# Exploring a minibinder against a DUF460 protein

The target is a DUF460 domain-containing protein, or possibly one domain of it, from unclassified Candidatus Nanohaloarchaea. Its binding site combines helices and loops, with charged side chains beside nonpolar ones.

Target sequence: MNEKPLIIGIDPGNTSAVAALNLNGETEFLISRKEFSHHEIIRIIVENGYPLVIAADREEIPSTVNKIASSLGAKKFTPENDLSRRRKDKLGKGDNSHEKDAYASALHAYKSLSKQIRKINSRAETDSEKLDVARKHLLKT

Starting 67-residue minibinder: MDEEMRRLAKRIYEEEGPRAVAEVIYELGYSKSEVDEALEDLDPFAQTRVKLGVMDVAEERARRARQ

Here is the predicted structure of the unmutated complex.
Amino acid sequence: MNEKPLIIGIDPGNTSAVAALNLNGETEFLISRKEFSHHEIIRIIVENGYPLVIAADREEIPSTVNKIASSLGAKKFTPENDLSRRRKDKLGKGDNSHEKDAYASALHAYKSLSKQIRKINSRAETDSEKLDVARKHLLKT
Amino acid sequence: MDEEMRRLAKRIYEEEGPRAVAEVIYELGYSKSEVDEALEDLDPFAQTRVKLGVMDVAEERARRARQ
């Protein structure tokens, strides 16, 4: 069973992108598709791991991102203020602007939660153990 | 429906994974509401994996029926 803990960033739109980082900040996948359905996004996420966090680049979570996060039970992460174009250009990776924005969302969440993530990593070795620690300390808030 | 089915679904999920639960649910012919009720004790991630599995089982069975 693939339950690798993931930090997910989603950039919704006519072309949507999904970025996934593991708890060491390494990219697990980065993908974009024109007319990327809600259902297809969910399937790619769950096939690659356990989405602890689903992040956006705006303070007010987009409806699509909110629905996906709710259906998966993921912690919703948004920045205190919308990420600026300059910030997203600095943080972003990918083959197009959508992938870069999704990646920037995930990486910003990863950095913002770095203390909590280090705590998970220090208290647990296996993916299952990390999920147990995360459920108690990351997802309950 | 009762706690026995919810406990069974959770046990099968933990021991055999989401596909095994999906196969049981498919064979029992549950409606959407009965699926939701049977999976109620699983977290949303696990429920979603099972539901995707039910769709996959249904698609595979439909494909075999056409052959």

The binder initially meets the target mainly through its fourth helix, which reaches target His39, Arg43 and Val46, the Gly49–Pro51 loop, the Ser71–Gly73 stretch, and Met1 and Glu3. All structures and binding outcomes here are computed rather than measured. Each trial mutates the working design, meaning the best so far.

## Trial 1

What does Glu27→Asp/Asp41→Leu/Ala46→Asp do to the binder?

Prediction: It ranks better and becomes the working design. These positions lie in helix 2, a loop and helix 4, respectively. None touches the target consistently before or after, so their contacts do not explain the gain.

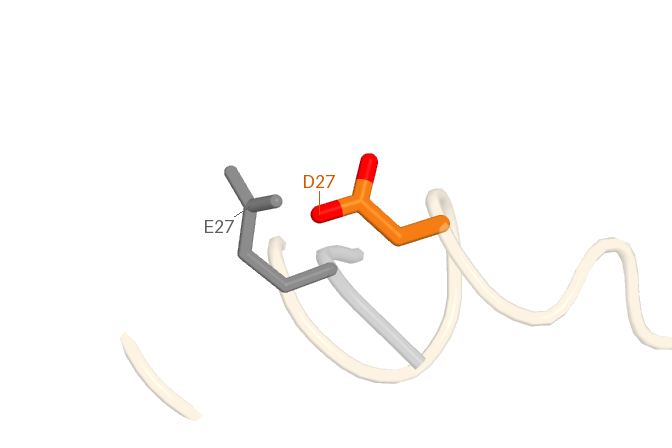
Binder Glu27→Asp, with the old side chain gray and the new one orange; target residues, blue in close-ups, are too distant to appear here. Dashes in these pictures mark polar contacts in a single prediction; a bond that most other predictions lack is treated as absent in the text.

## Trial 2

What if Phe45→Ala/Leu52→Phe/Met55→Trp redistributes the bulk along helix 4?

Prediction: Predicted affinity falls sharply. In the working design, Phe45 rests against target Glu3, Val46, Gly49, Tyr50 and Pro51, while Leu52 meets target Arg43 and Met55 meets target His39. The variant cannot be placed reliably. Alanine probably leaves the ring's space empty, though the two enlarged side chains could also interfere.

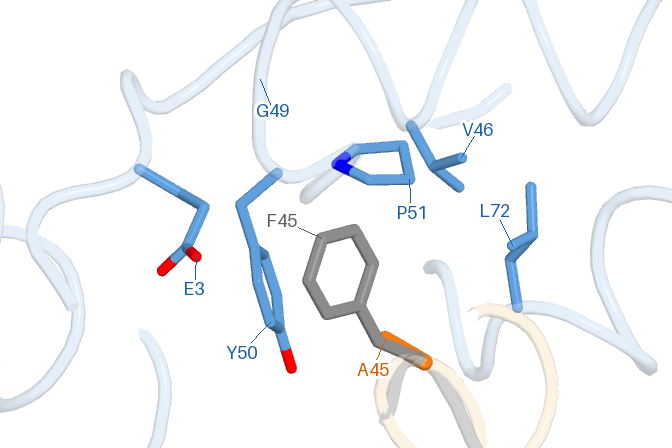
Phe45→Ala, overlaid on the earlier pose, near target Val46, Tyr50 and Pro51.

## Trial 3

How does Pro44→Leu/Arg49→Trp fare in the same helix?

Prediction: It ranks worse. Leucine keeps proline's contacts with target Leu72 and Gly73. Tryptophan lies against target Met1, Val46 and Glu47 but cannot replace arginine's salt bridge to target Glu3, which also loses contact with binder Phe45. The added packing may not repay the lost charge pairing.

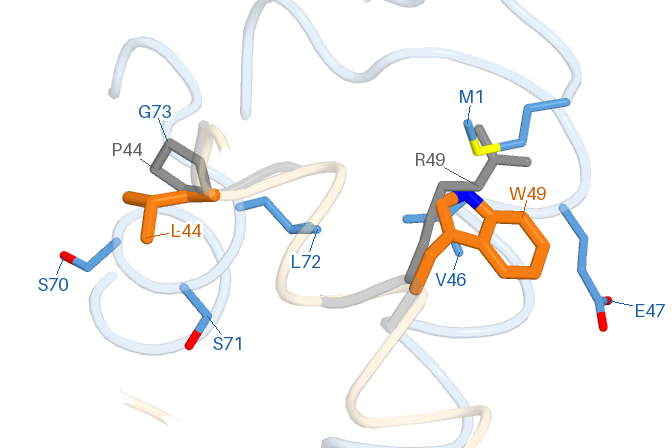
Pro44→Leu/Arg49→Trp with target Met1, Val46, Glu47, Leu72 and Gly73.

## Trial 4

What follows from Tyr13→Ile/Asp56→Glu?

Prediction: The variant comes out far behind. Binder Tyr13, in helix 1, only grazes target Met1, whereas Asp56, in helix 4, forms a salt bridge with target Arg43. Disturbing that bridge is a plausible cause, but the variant yields no trustworthy arrangement to inspect.

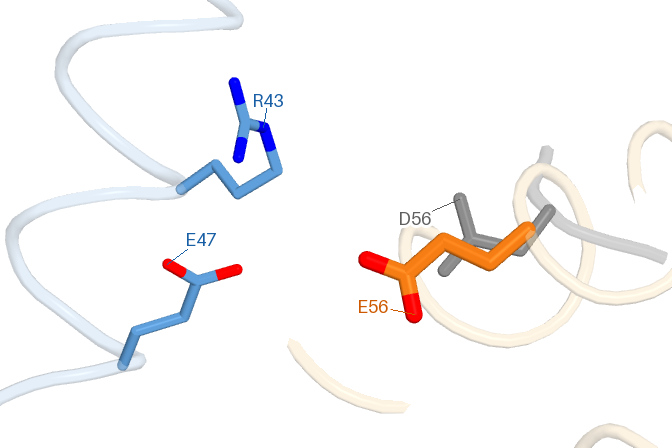
Asp56→Glu beside target Arg43 and Glu47.

## Trial 5

And what about Tyr13→Val/Asp56→Glu?

Prediction: The modelled interface deteriorates greatly. Binder Glu56 sits near the like-charged target Glu47 instead of pairing with Arg43. Binder Phe45 and Arg49 lose target Glu3, and Leu52 loses target Arg43. One extra methylene may misplace the charge, although both glutamate variants also change Tyr13.

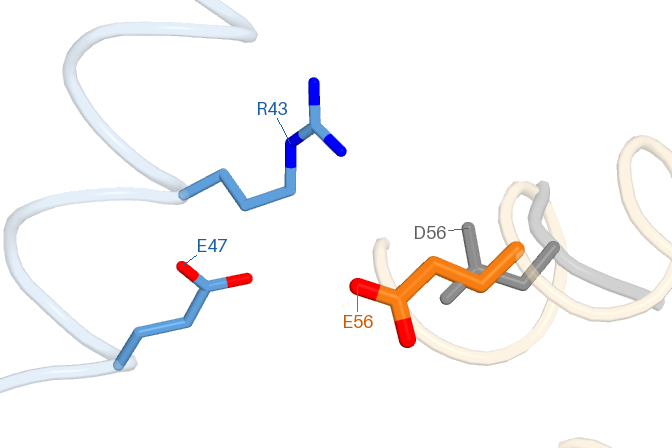
Target Arg43 and Glu47 around the binder's Asp56→Glu.

## Trial 6

Where does Tyr13→Met/Asp43→Ser/Leu52→Trp land?

Prediction: It ranks far worse, with no dependable placement on the target. The mutations replace the loop aspartate that hydrogen-bonds to target Tyr50, the leucine against target Arg43, and the tyrosine skimming target Met1. Tryptophan may be too bulky here, but its effect is not isolated.

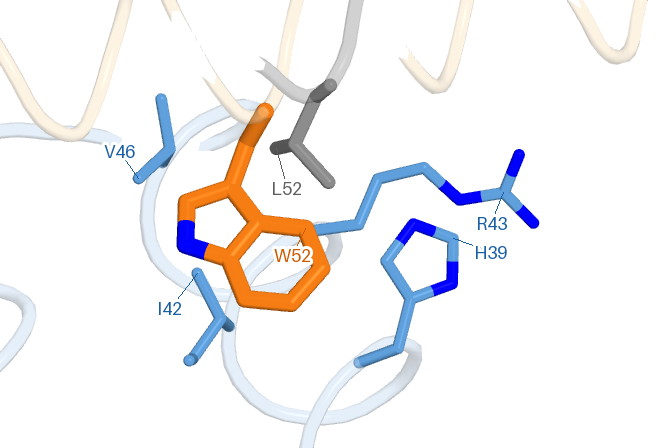
Leu52→Trp among target His39, Ile42, Arg43 and Val46.

## Trial 7

What happens when three neighbours change in Asp43→Ser/Pro44→Tyr/Phe45→Leu?

Prediction: Predicted affinity drops steeply. The original trio spans target Tyr50, Leu72 and Gly73 and the patch around Val46. How the variant would sit is unclear. Leucine may cover that patch less fully than a flat ring, and losing proline may loosen the start of helix 4.

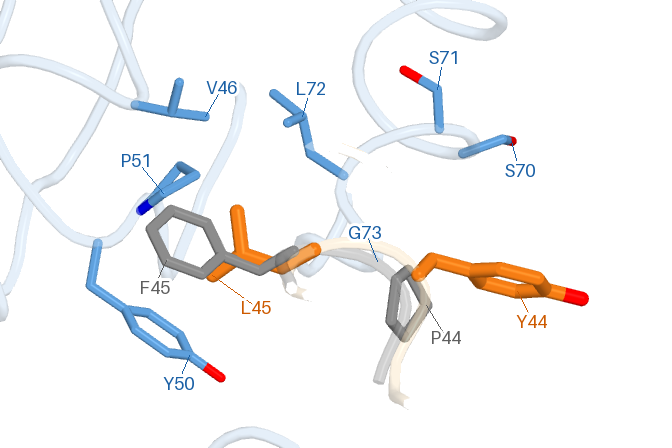
Pro44→Tyr/Phe45→Leu with target Val46, Tyr50, Pro51, Leu72 and Gly73.

## Trial 8

How does Pro44→Leu/Arg49→Tyr compare with the working design?

Prediction: It comes out behind. Binder Leu44 touches target Gly73 but not Leu72, and Tyr49 keeps target Val46 without bridging to Glu3. Binder Leu52 gains target Ile42, while Phe45 loses target Glu3. As in trial 3, the missing positive charge is a suspect, but so is the shared Pro44→Leu.

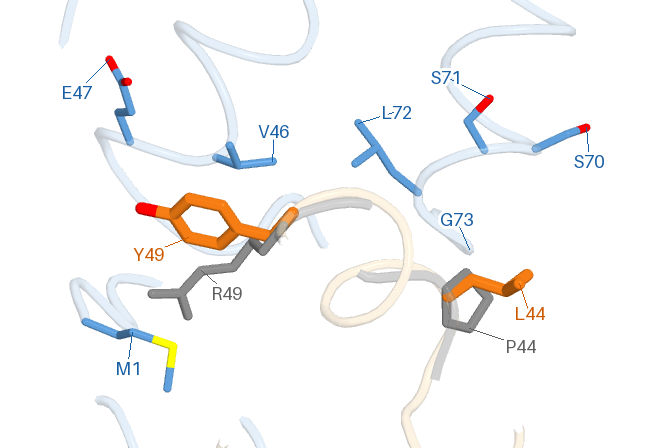
Pro44→Leu/Arg49→Tyr near target Val46, Leu72 and Gly73.

## Trial 9

What is the effect of Pro18→Glu/Met55→Ser/Asp56→Asn?

Prediction: The design ranks much worse, and its position becomes uncertain. Binder Pro18, in helix 2, has no lasting contact in the working design. Serine probably lacks methionine's reach to target His39, and neutral asparagine cannot form aspartate's salt bridge with target Arg43.

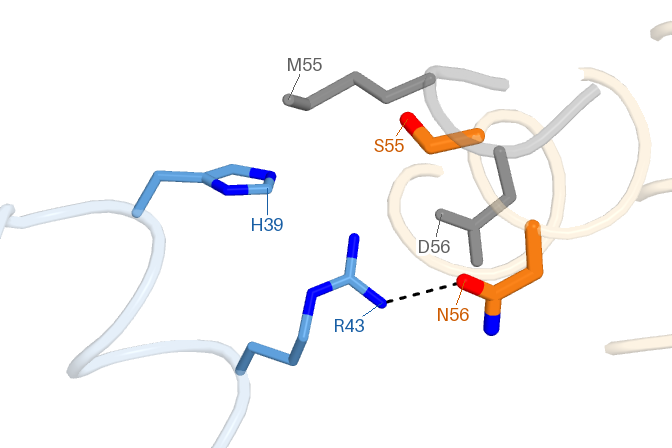
Met55→Ser/Asp56→Asn beside target His39 and Arg43.

## Trial 10

What would you expect from Pro44→Lys/Thr48→Leu?

Prediction: A large fall in predicted affinity follows, with no convincing complex. Binder Pro44 and Thr48 both touch target Leu72 in the working design, and Thr48 hydrogen-bonds to the backbone of target Ser71. Leucine has no hydroxyl to offer that backbone, and lysine may be unwelcome beside a nonpolar side chain.

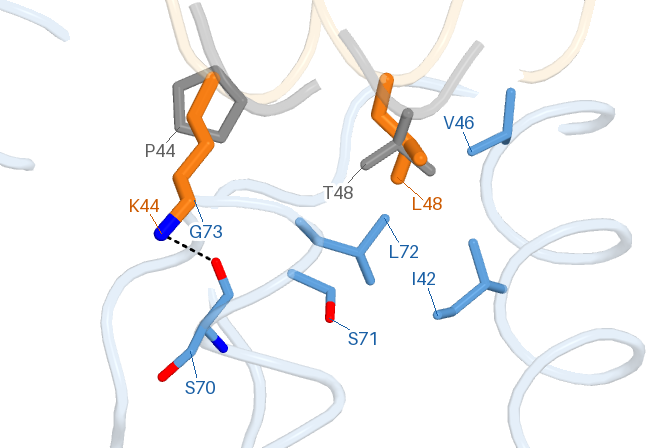
Pro44→Lys/Thr48→Leu with target Ser71, Leu72 and Gly73.

## Trial 11

How does helix 4 respond to Thr48→Ser/Arg49→Lys?

Prediction: The modelled interface improves, and this becomes the working design. Serine keeps the hydrogen bond to the target's Ser71 backbone while giving up Leu72. Lysine preserves both the salt bridge to target Glu3 and the packing against Val46. Elsewhere, binder Leu52 gains target Ile42, and Asp43 loses its hydrogen bond to target Tyr50. Smaller side chains with similar chemistry may let the helix settle better, though neither mutation can be credited alone.

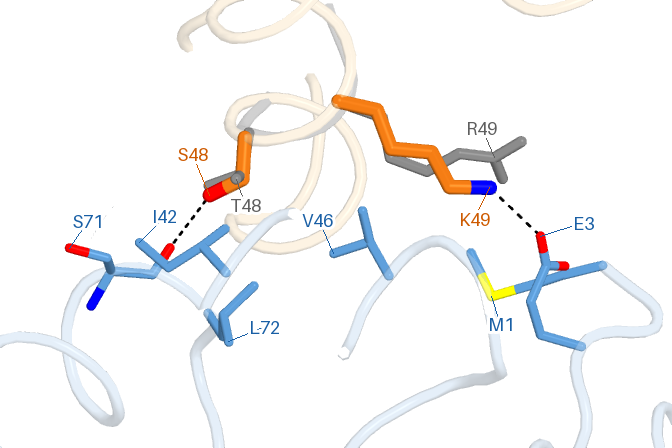
Thr48→Ser/Arg49→Lys among target Glu3, Ile42, Val46, Ser71 and Leu72.

## Trial 12

What if Phe45→Ala/Lys49→Tyr moves the aromatic ring one helical turn along?

Prediction: The result ranks far worse and has no well-defined binding position. It gives up both the ring against the target's Gly49–Pro51 loop and the charge paired with target Glu3. Tyrosine apparently cannot compensate for the two together.

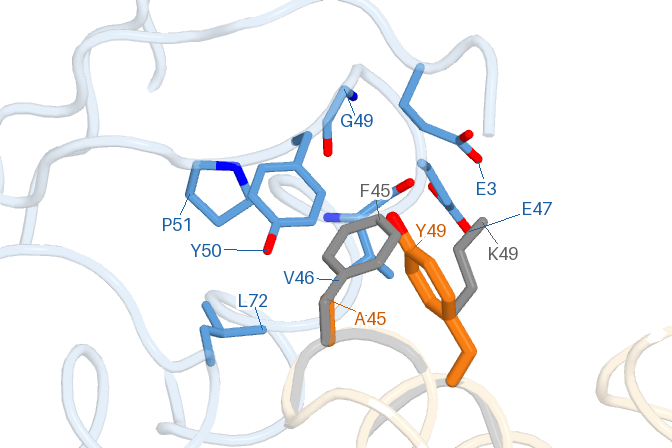
Phe45→Ala/Lys49→Tyr, overlaid on the earlier pose, with target Glu3, Val46, Tyr50 and Pro51.

## Trial 13

Which way does Asp43→Glu/Phe45→Tyr/Lys49→Asp move the ranking?

Prediction: It falls far behind, leaving the docking unresolved. Binder Asp43 now only brushes target Tyr50, so the other mutations are likelier causes. Aspartate in place of lysine could repel target Glu3, and tyrosine adds a hydroxyl that the patch around target Pro51 may not accommodate.

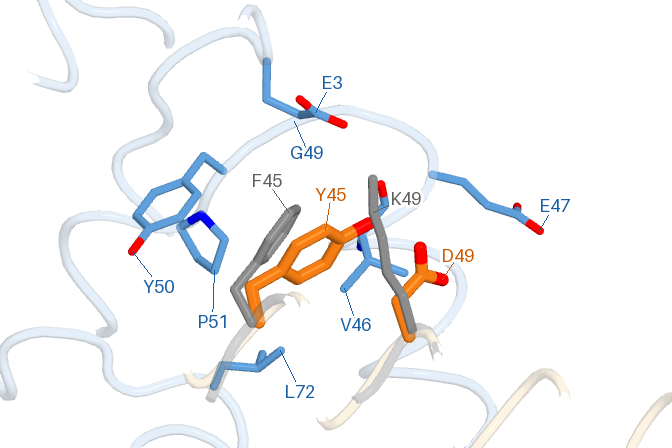
Phe45→Tyr/Lys49→Asp, overlaid on the earlier pose, near target Glu3, Val46, Tyr50 and Pro51.

## Trial 14

What comes of Lys49→Asp/Leu52→Val/Asp56→Tyr?

Prediction: Predicted affinity falls heavily, and no reliable geometry emerges. The mutations remove the salt-bridge partners of target Glu3 and Arg43 and shorten the side chain lying against target Ile42 and Arg43. Any of these losses could contribute.

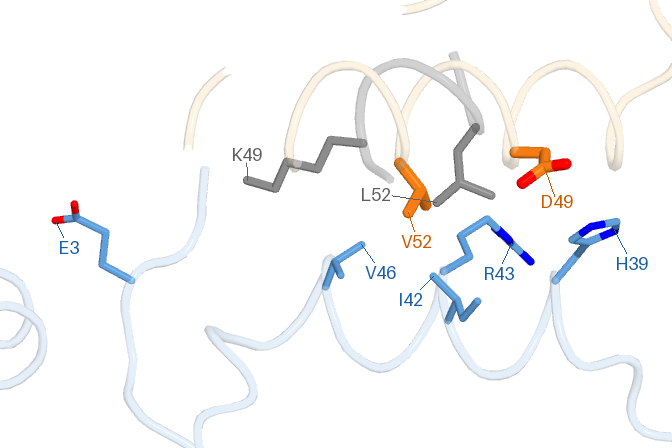
Lys49→Asp/Leu52→Val with target Glu3, Ile42, Arg43 and Val46.

## Trial 15

How does the binder take Pro44→Gly/Ser48→Leu/Met55→Leu?

Prediction: It ranks much worse and cannot be positioned with confidence. As in trial 10, leucine removes the hydroxyl facing target Ser71. Glycine also lacks proline's surface for target Leu72 and Gly73, and a branched leucine may fit target His39 less well than methionine.

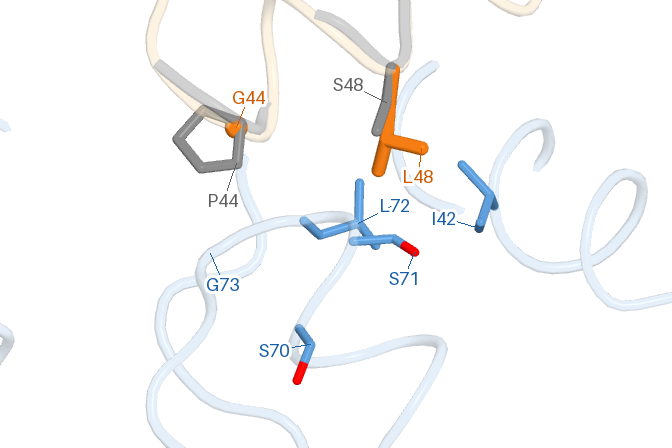
Pro44→Gly/Ser48→Leu, overlaid on the earlier pose, beside target Ser71, Leu72 and Gly73.

## Trial 16

Where does Phe45→Leu/Leu52→Gln leave the design?

Prediction: It comes out well behind, a large setback with no settled orientation. The broad ring against target Val46 and the adjoining loop is gone, and polar glutamine may suit target Ile42 and the hydrocarbon stem of Arg43 less well than leucine.

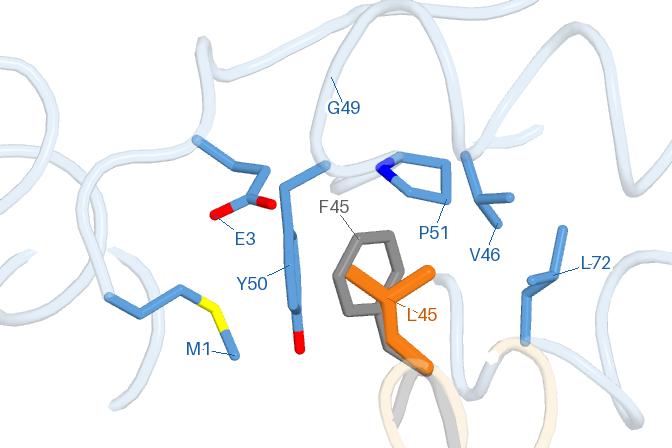
Phe45→Leu, overlaid on the earlier pose, among target Val46, Gly49, Tyr50 and Pro51.

## Trial 17

What does Gln47→Arg/Lys49→Arg/Met55→Gln bring to helix 4?

Prediction: The modelled interface deteriorates severely. Binder position 47 makes no persistent contact either way. Arg49 touches target Met1 and Val46 without bridging to Glu3, Gln55 trades packing on target His39 for a hydrogen bond, and Leu52 loses target Ile42. Arginine does form that bridge in earlier designs, so its loss probably depends on the surrounding changes.

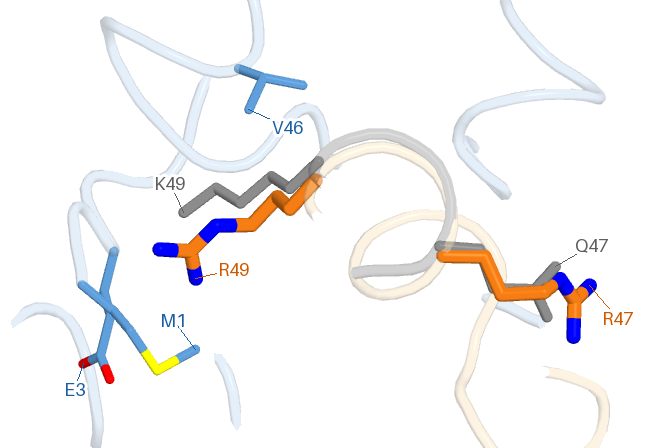
Gln47→Arg/Lys49→Arg with target Met1, Glu3 and Val46.

## What this target wants from a binder

The best design comes from trial 11 and carries Glu27→Asp/Asp41→Leu/Ala46→Asp/Thr48→Ser/Arg49→Lys. It ranks far better than the start, and its interface is predicted with confidence.

Final sequence: MDEEMRRLAKRIYEEEGPRAVAEVIYDLGYSKSEVDEALELLDPFDQSKVKLGVMDVAEERARRARQ

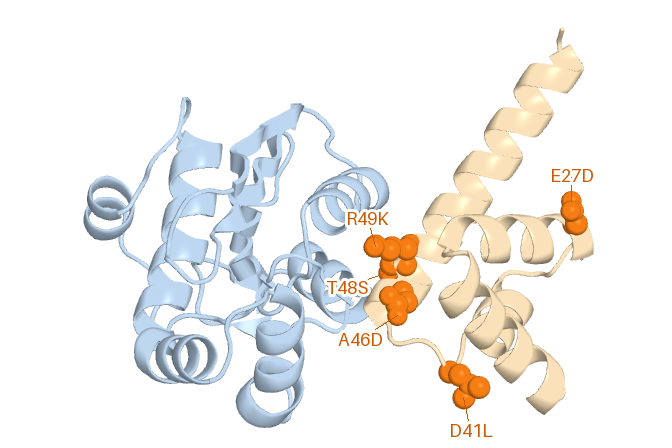
The final complex, with the target pale blue, the binder pale orange and side chains that differ from the start as orange spheres.

Helix 4 carries the interface. For packing, the predictions favor binder Pro44 against target Leu72 and Gly73, the ring of Phe45 across target Glu3, Val46 and Gly49–Pro51, a medium-sized nonpolar Leu52 against target Ile42 and Arg43, and flexible Met55 against target His39. For polar contacts, they favor a small hydroxyl side chain at binder position 48 for the target's Ser71 backbone, a positive charge at 49 for target Glu3, and a short acid at 56 for target Arg43.

The predictions disfavor combinations that replace binder Pro44, Phe45, Leu52 or Met55, put leucine at 48, make 49 aromatic or acidic, or lengthen or neutralize Asp56. Because every trial changes several residues, each single-position preference remains an inference.